Biochemist: How does a nanobody grip a site where greasy side chains lie among lysines and carboxylates that are costly to strip of water? The target is a putative pre-16S rRNA nuclease from the Parcubacteria group.

Target sequence: MKYLGIDYGEKKVGLAIGDLETRIASPYKILINNKGLLEKIKDICVKEEISKIVVGLPLTLKSSTSKQTRSVLNFIEKLKKATYLEIIEQDERLSSVYAKSLLKEMKVKHMDDDVAAMIILQSYLDEM

Starting nanobody: EVQLVESGGGLVQAGGSLRLSCVASGIIFKDSPRAWYRQPPGNERDWVATIYKDRTAYADSVKGRFTVSRDNAKNTLYLQMNSLEPEDTATYYCWDFGDNIWGQGTLVTVSS

Predicted structure:
Amino acid sequence: MKYLGIDYGEKKVGLAIGDLETRIASPYKILINNKGLLEKIKDICVKEEISKIVVGLPLTLKSSTSKQTRSVLNFIEKLKKATYLEIIEQDERLSSVYAKSLLKEMKVKHMDDDVAAMIILQSYLDEM
Amino acid sequence: EVQLVESGGGLVQAGGSLRLSCVASGIIFKDSPRAWYRQPPGNERDWVATIYKDRTAYADSVKGRFTVSRDNAKNTLYLQMNSLEPEDTATYYCWDFGDNIWGQGTLVTVSS
């Protein structure tokens, strides 16, 4: 069973792919956040036979009302309707020990969106 | 500082095999996730395979035909490609998570 990880941004959306059997998340693709976004995600879900989607939720301490958080939640609602798949909201603050270890080994100042999606998905897979 | 150099690409008949290598010049974190991607002519880059610790994962289109492996003593990542098809024609790139760097690519052409 394959899962899709998503790092949602206003301009770009990072995608990662992984599954329960291997418990490996991999960077998949970076998409432009335009009106074709949901259709492209639907096509990927069909192509890769995705059964579940994990979306990173950029929670700051005790703040679920930030503009960024509301934008992600809005995207999740649209994604649920477009794909009919289970959507997991992954709290980015509660990354697993494994995911935190990967972040510490990251030497680059800027994380690409698909690598960020990989970390989100890997944290979810490690906690299962 | 760290550079990745792919090699082993070339022209091969359908049904043939190739082994790609990706040599790192520098210190790579031993357990860093490493992956292969490919970019078909005129198309976007696609994920092919990932190795992380002792586990491997593959795109459905290559599963059973391609094998990713690493030799940490040689700082080398490999991609064994068997039963090649014309659709496998692409420039193949290796990627390392730790430095988030890409190689320059090696061209694989599969003729029918």
């Amino acid at each position: 069973m394959k899962y899709l990880g998503i790092d949602y941004g206003e301009k770009k959306v990072g995608l990662a792919i992984g599954d329960l059997e291997t418990r490996i998340a991999s960077p998949y693709k970076i998409l432009i956040n335009n009106k074709g976004l949901l259709e492209k995600i639907k096509d990927i879900c069909v192509k890769e036979e995705i059964s579940k989607i994990v979306v990173g939720l950029p929670l700051t301490l005790k703040s679920s009302t930030s503009k960024q958080t509301r934008s992600v939640l809005n995207f999740i609602e649209k994604l649920k309707k477009a794909t009919y798949l289970e959507i997991i909201e992954q709290d980015e603050r509660l990354s697993s020990v494994y995911a935190k270890s990967l972040l510490k080994e990251m030497k680059v100042k800027h994380m690409d969106d698909d690598v960020a999606a990989m970390i989100i998905l890997q944290s979810y897979l490690d906690e299962m | 500082e760290v550079q990745l150099v792919e090699s082993g690409g070339g022209l091969v008949q359908a049904g043939g095999s190739l082994r790609l290598s990706c040599v790192a010049s520098g210190i790579i974190f031993k357990d860093s996730p490493r992956a292969w991607y490919r970019q078909p002519p005129g198309n976007e880059r696609d994920w092919v395979a990932t190795i992380y610790k002792d586990r491997t994962a593959y795109a459905d289109s290559v599963k059973g035909r391609f094998t990713v492996s690493r030799d940490n003593a040689k700082n080398t990542l490999y991609l064994q490609m068997n039963s090649l098809e014309p659709e496998d024609t692409a420039t193949y790139y290796c990627w390392d998570f730790g430095d988030n760097i890409w190689g320059q690519g090696t061209l694989v052409t599969v003729s029918s």

Structural biologist: Every structure and outcome here is a computed prediction, untested by experiment. Numbering runs sequentially along each chain, without an antibody scheme.

Biochemist: Binder T50 rests against target I24 and hydrogen-bonds to S26. Tell me if T50L compromises binding.

Structural biologist: Yes, predicted binding is badly compromised, and no reliable pose emerges. Leucine adds bulk and removes the hydroxyl; either could matter.

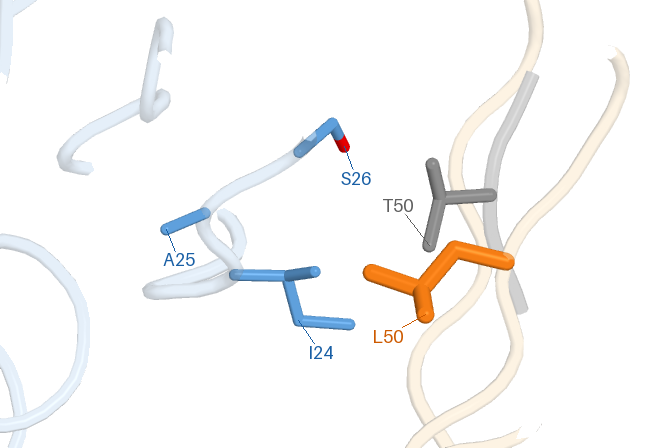
T50L beside target I24 and S26, with the old side chain gray, the new orange and target residues blue. Each close-up shows one of several predicted models, with close polar atoms joined by dashes; the text follows the consensus of the predictions, so the two can differ.

Biochemist: Binder Y52 touches target L102, and binder D99 pairs with target K107. Should I expect Y52R+D99N to leave binding intact, or change it?

Structural biologist: Expect a change for the better; this mutant becomes the reference for comparison. R52 packs against and hydrogen-bonds to target Y98, while N99 gives up the salt bridge. Neither substitution can be credited alone.

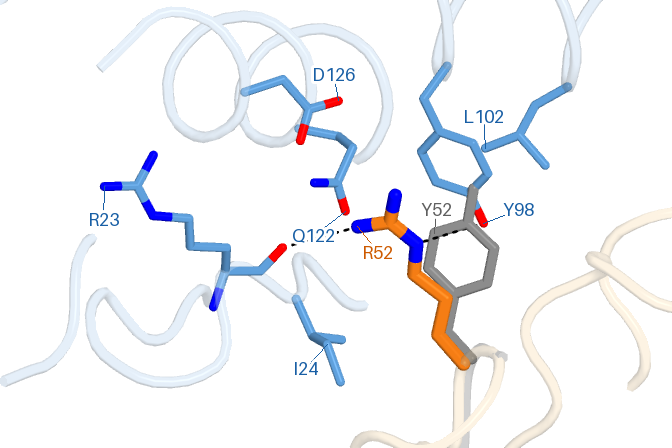
Y52R near target Y98, L102 and D126.

Biochemist: In CDR1, D31 grazes target Y98 and P33 meets target L102. Is D31N+P33F an upgrade or a downgrade?

Structural biologist: A large predicted upgrade, and the new reference. N31 makes no lasting contact, but F33 reaches target I24, L102, M118 and Q122, and binder R52 gains a salt bridge to E105. The ring plausibly fills a hydrophobic hollow, though the substitutions come together.

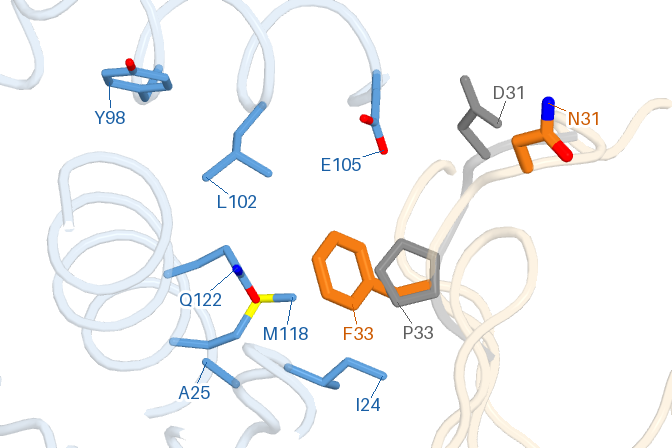
D31N+P33F with target I24, Y98, L102, M118 and Q122.

Biochemist: Binder F29 leans on target E105. Does the nanobody bind better with F29R?

Structural biologist: No, it is predicted to bind about the same, so the reference stays. R29 also leans on E105, without forming a salt bridge.

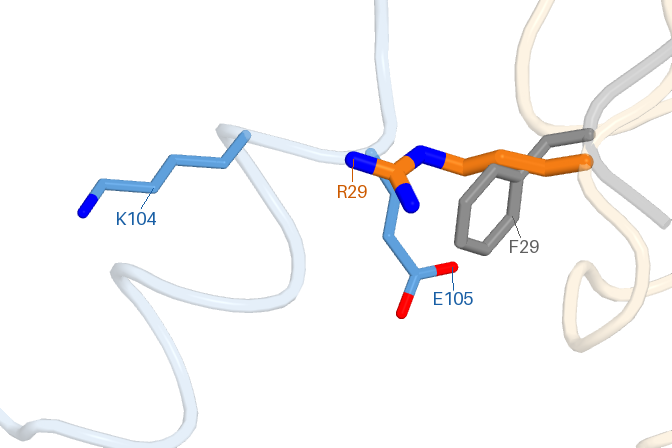
F29R beside target K104 and E105.

Biochemist: T56 in CDR2 skims target T22 and I24; F97 in CDR3 nestles among target E105, M106, V115, M118 and I119. True or false: T56V+F97Y binds less well than the reference.

Structural biologist: True, far less well in the prediction. V56 remains peripheral, while Y97 meets target P27, M106 and M118 but loses E105, V115 and I119. A hydroxyl may suit this greasy pocket poorly, though its effect isn't isolated.

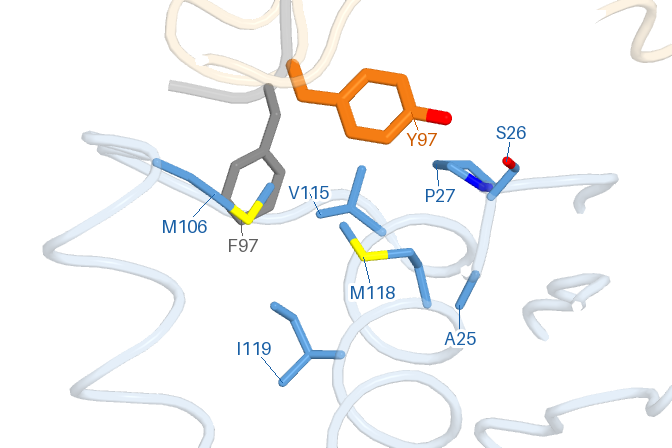
F97Y among target P27, M106, V115, M118 and I119.

Biochemist: In that same pocket, what's the verdict on F97L alone?

Structural biologist: Unfavourable, with much weaker predicted binding. L97 touches target L102, M106, V115 and M118 but misses E105 and I119. Hydrophobicity apparently isn't enough without the ring's size and shape.

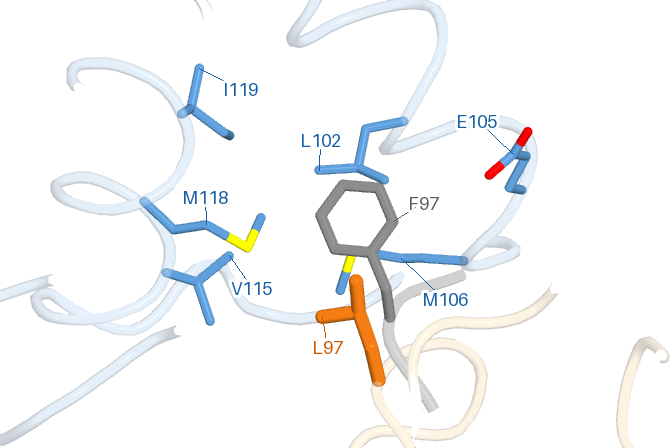
F97L among target L102, M106, V115, M118 and I119.

Biochemist: Binder R52 now touches target I24 and pairs with E105 and D126. Tell me if R52M+F97L, which also alters the pocket residue, compromises binding.

Structural biologist: Yes, severely, as modelled. M52 lies against target Y98 and L102 without salt bridges. Since F97L alone does poorly, methionine's share is unclear.

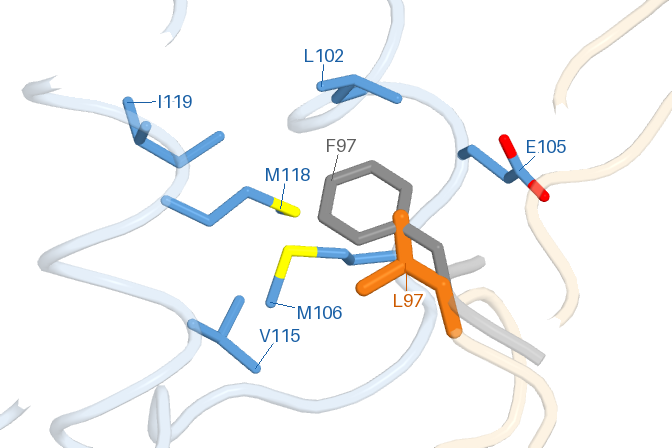
F97L, from R52M+F97L, near target M106, V115 and M118.

Biochemist: Binder T50 hydrogen-bonds to target S26, while binder R55 brushes T22, R23 and I24. Should I expect T50Y+R55H to preserve binding, or change it?

Structural biologist: Expect a change, much for the worse, with no dependable pose. Tyrosine may crowd position 50, as leucine might, but R55H could contribute.

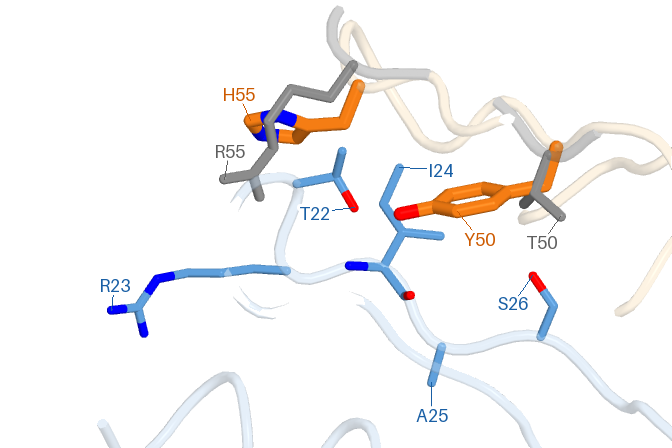
T50Y+R55H laid onto the earlier design's pose, beside target T22, R23, I24 and S26.

Biochemist: Back at the ring between target M106 and M118, is F97D an upgrade or a downgrade?

Structural biologist: A steep predicted downgrade; the nanobody cannot be placed with confidence. Burying a carboxylate among nonpolar side chains is probably too costly.

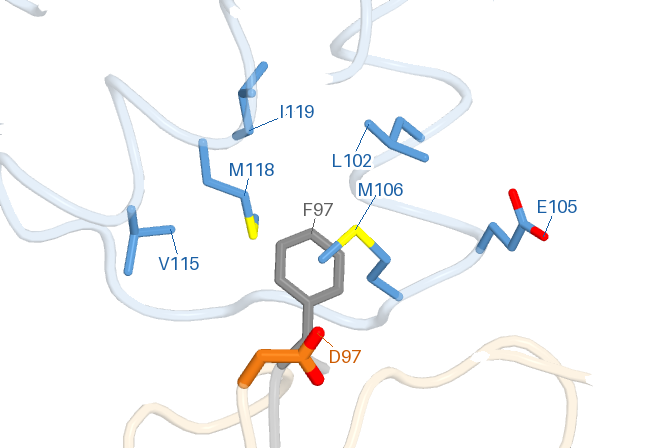
F97D with target M106, V115, M118 and I119.

Biochemist: Binder T56 only skims target T22 and I24. Is binding better with T56I?

Structural biologist: Yes, predicted binding is better, and this becomes the reference. I56 still only skims those residues. Its neighbour R55 settles against target T22, but the contacts don't really explain the gain.

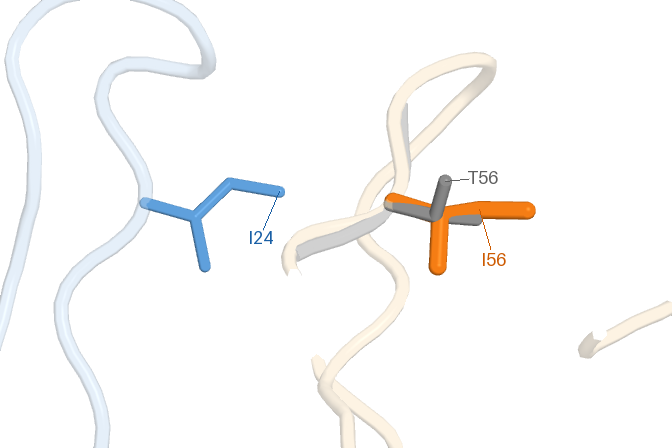
T56I beside target I24.

Biochemist: Binder R52 bridges to target E105 and D126. True or false: with the reversion R52Y, binding falls short of the reference.

Structural biologist: True, far short by prediction. Y52 keeps contact with target I24 but loses the salt bridges, and binder S32 loses its hydrogen bond to E105. This single substitution suggests that positive charge matters here.

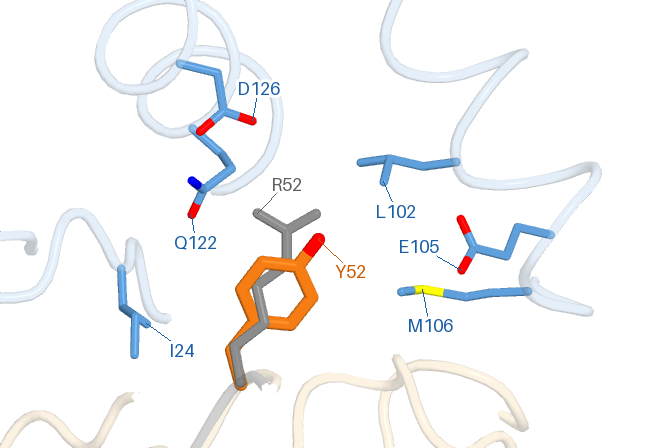
R52Y near target I24, E105 and D126.

Biochemist: Binder R55 touches target T22 and hydrogen-bonds to the E21 backbone. What's the verdict on R55S?

Structural biologist: Neutral. Computed binding is essentially unchanged, and the reference stays. S55 merely grazes target T22 and I24, so arginine's contacts look dispensable.

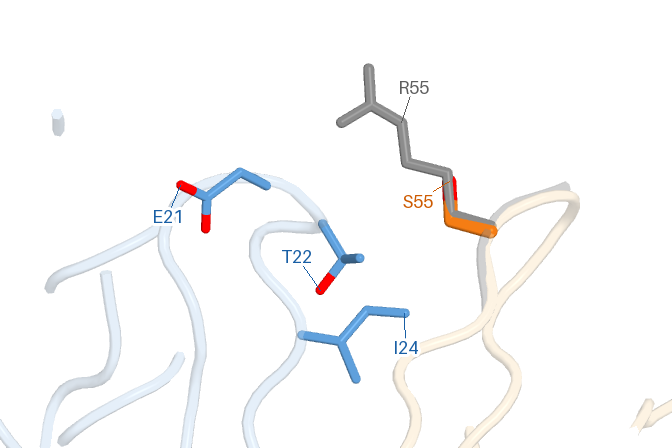
R55S beside target E21, T22 and I24.

Biochemist: Binder F29 lies against target E105 and K107, and F97 fills its pocket. Tell me if F29W+F97Q compromises binding.

Structural biologist: Yes, predicted binding falls sharply. W29 retains only target K107, and Q97 hardly reaches M106 and M118. Lost pocket packing would fit the other F97 mutants, though tryptophan may contribute.

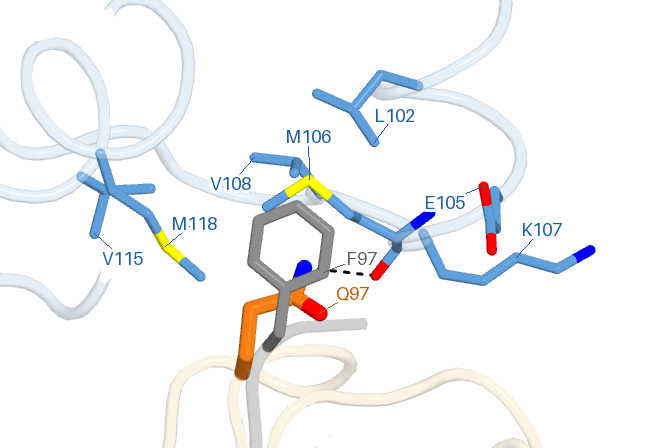
F97Q among target M106, V115 and M118.

Biochemist: Binder F33 contacts target I24, L102, M118 and Q122; N100 in CDR3 brushes the target around V108 and V115. Should I expect F33N+N100L to leave binding intact, or change it?

Structural biologist: Expect much weaker binding. L100 gains packing with target L103, V108 and V115, but N33 scarcely reaches I24, and binder R52 loses E105. The new packing probably cannot make up for the missing ring.

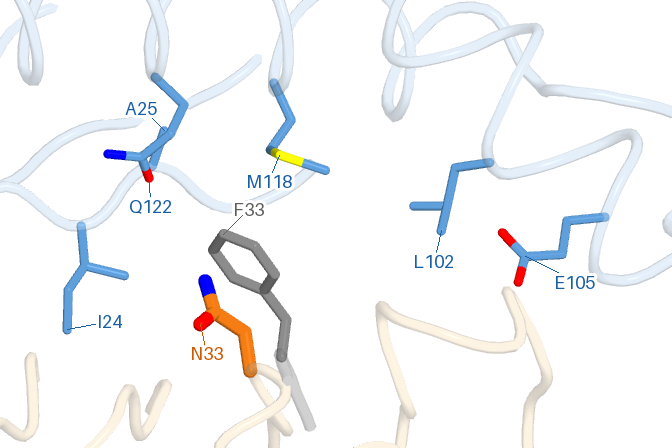
F33N near target I24, L102, M118 and Q122.

Biochemist: Binder F33 occupies that hollow, and binder G98 shares a backbone hydrogen bond with target K107. Is F33Y+G98T an upgrade or a downgrade?

Structural biologist: A predicted downgrade, though a milder one. Y33 hydrogen-bonds to target Q122 but leaves I24; T98 keeps the backbone bond and adds packing against K107. Binder S32 and R52 lose their bonds to target E105, which may outweigh the gains. Either substitution could be responsible.

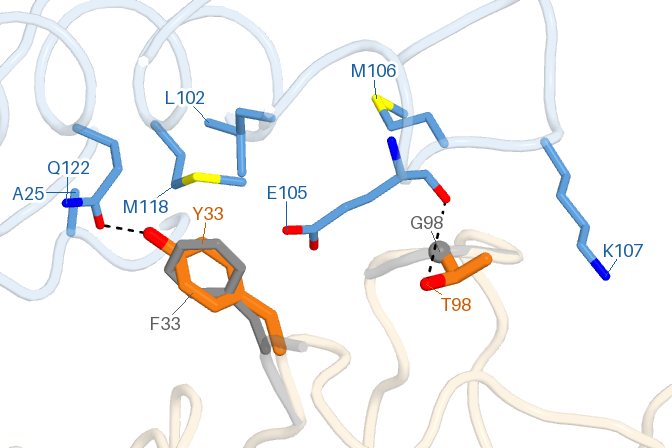
F33Y+G98T with target L102, K107, M118 and Q122.

Biochemist: Returning to the threonine against target I24 and S26, does the nanobody bind better with T50R?

Structural biologist: No, far worse in the prediction, with no trustworthy pose. Every larger residue tried here fares similarly, suggesting a tight space suited to threonine's hydrogen bond.

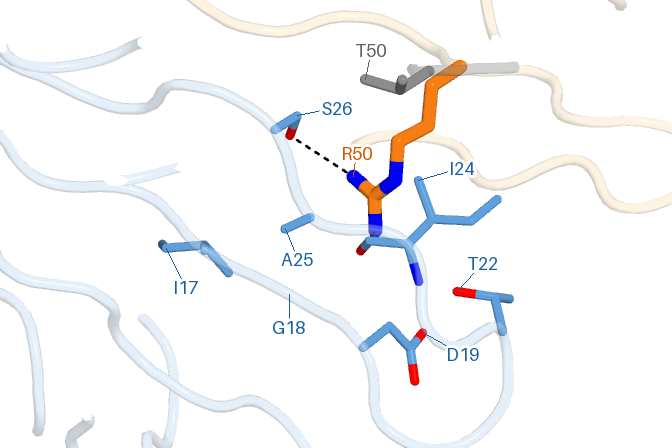
T50R near target I17, D19, I24 and S26.

Biochemist: Binder F97 still contacts target E105, M106, V115, M118 and I119. True or false: with I56 present, F97L binds less well than the reference.

Structural biologist: True, modelled binding is much weaker. L97 holds only target M106 and M118, and binder F29, S32 and R52 all lose E105. The ring may also steady the surrounding interface.

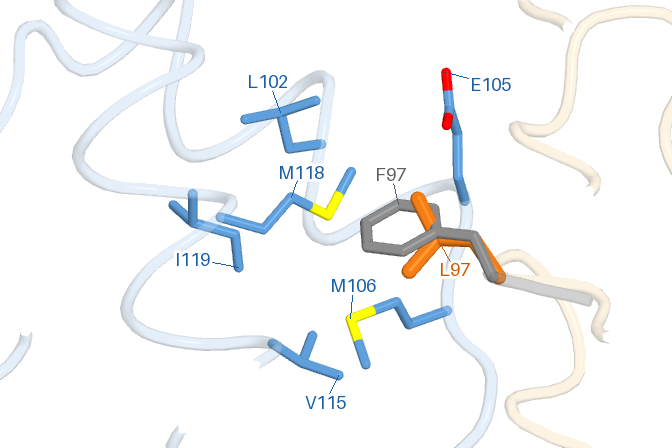
F97L with target E105, M106 and M118.

Biochemist: Binder F33 sits against target L102 and M118, while binder N99 grazes K107 and V108. What's the verdict on F33A+N99A?

Structural biologist: Unfavourable, with far weaker predicted binding and a shifted pose. A33 just brushes target M106, and A99 brushes K107. Binder K53 pairs with target E105, while R52 loses D126. An emptied hollow is the likely cause, although F33A isn't isolated.

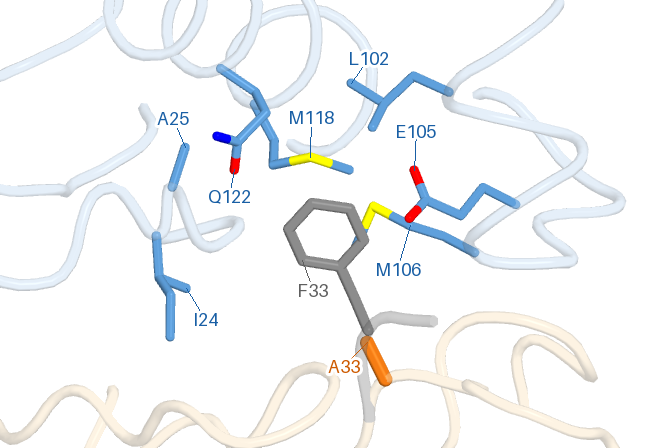
F33A near target I24, L102, M106 and M118.

Biochemist: Which design comes out best overall?

Structural biologist: The one carrying D31N+P33F+Y52R+T56I+D99N, predicted to bind far better than the start, with a confidently modelled interface.

Final sequence: EVQLVESGGGLVQAGGSLRLSCVASGIIFKNSFRAWYRQPPGNERDWVATIRKDRIAYADSVKGRFTVSRDNAKNTLYLQMNSLEPEDTATYYCWDFGNNIWGQGTLVTVSS

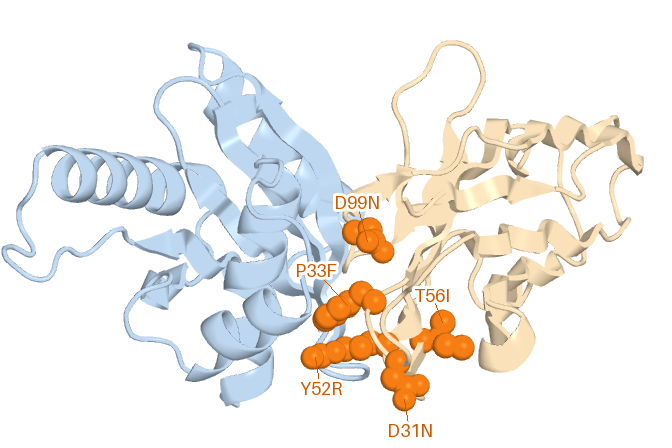
The whole final complex, target pale blue and binder pale orange, with side chains that differ from the start as orange spheres.

Biochemist: So what does this target want from a binder?

Structural biologist: The predictions favour phenylalanine at binder position 97, against target M106, V115, M118 and I119, and at 33, against I24, L102, M118 and Q122, although the evidence for 33 comes from paired substitutions. They favour a small threonine at 50 to hydrogen-bond with target S26, and arginine at 52 to pair with E105 and D126. Isoleucine at 56 helps for unclear reasons.

Around that core, binder G98 bonds to the target K107 backbone, and framework Y37, E44, W47 and D60 make contacts that no mutant tests. Binder positions 29 and 55 tolerate the single substitutions tried. The predictions argue against enlarging 50, removing the charge at 52, or giving 33 or 97 a smaller or more polar side chain.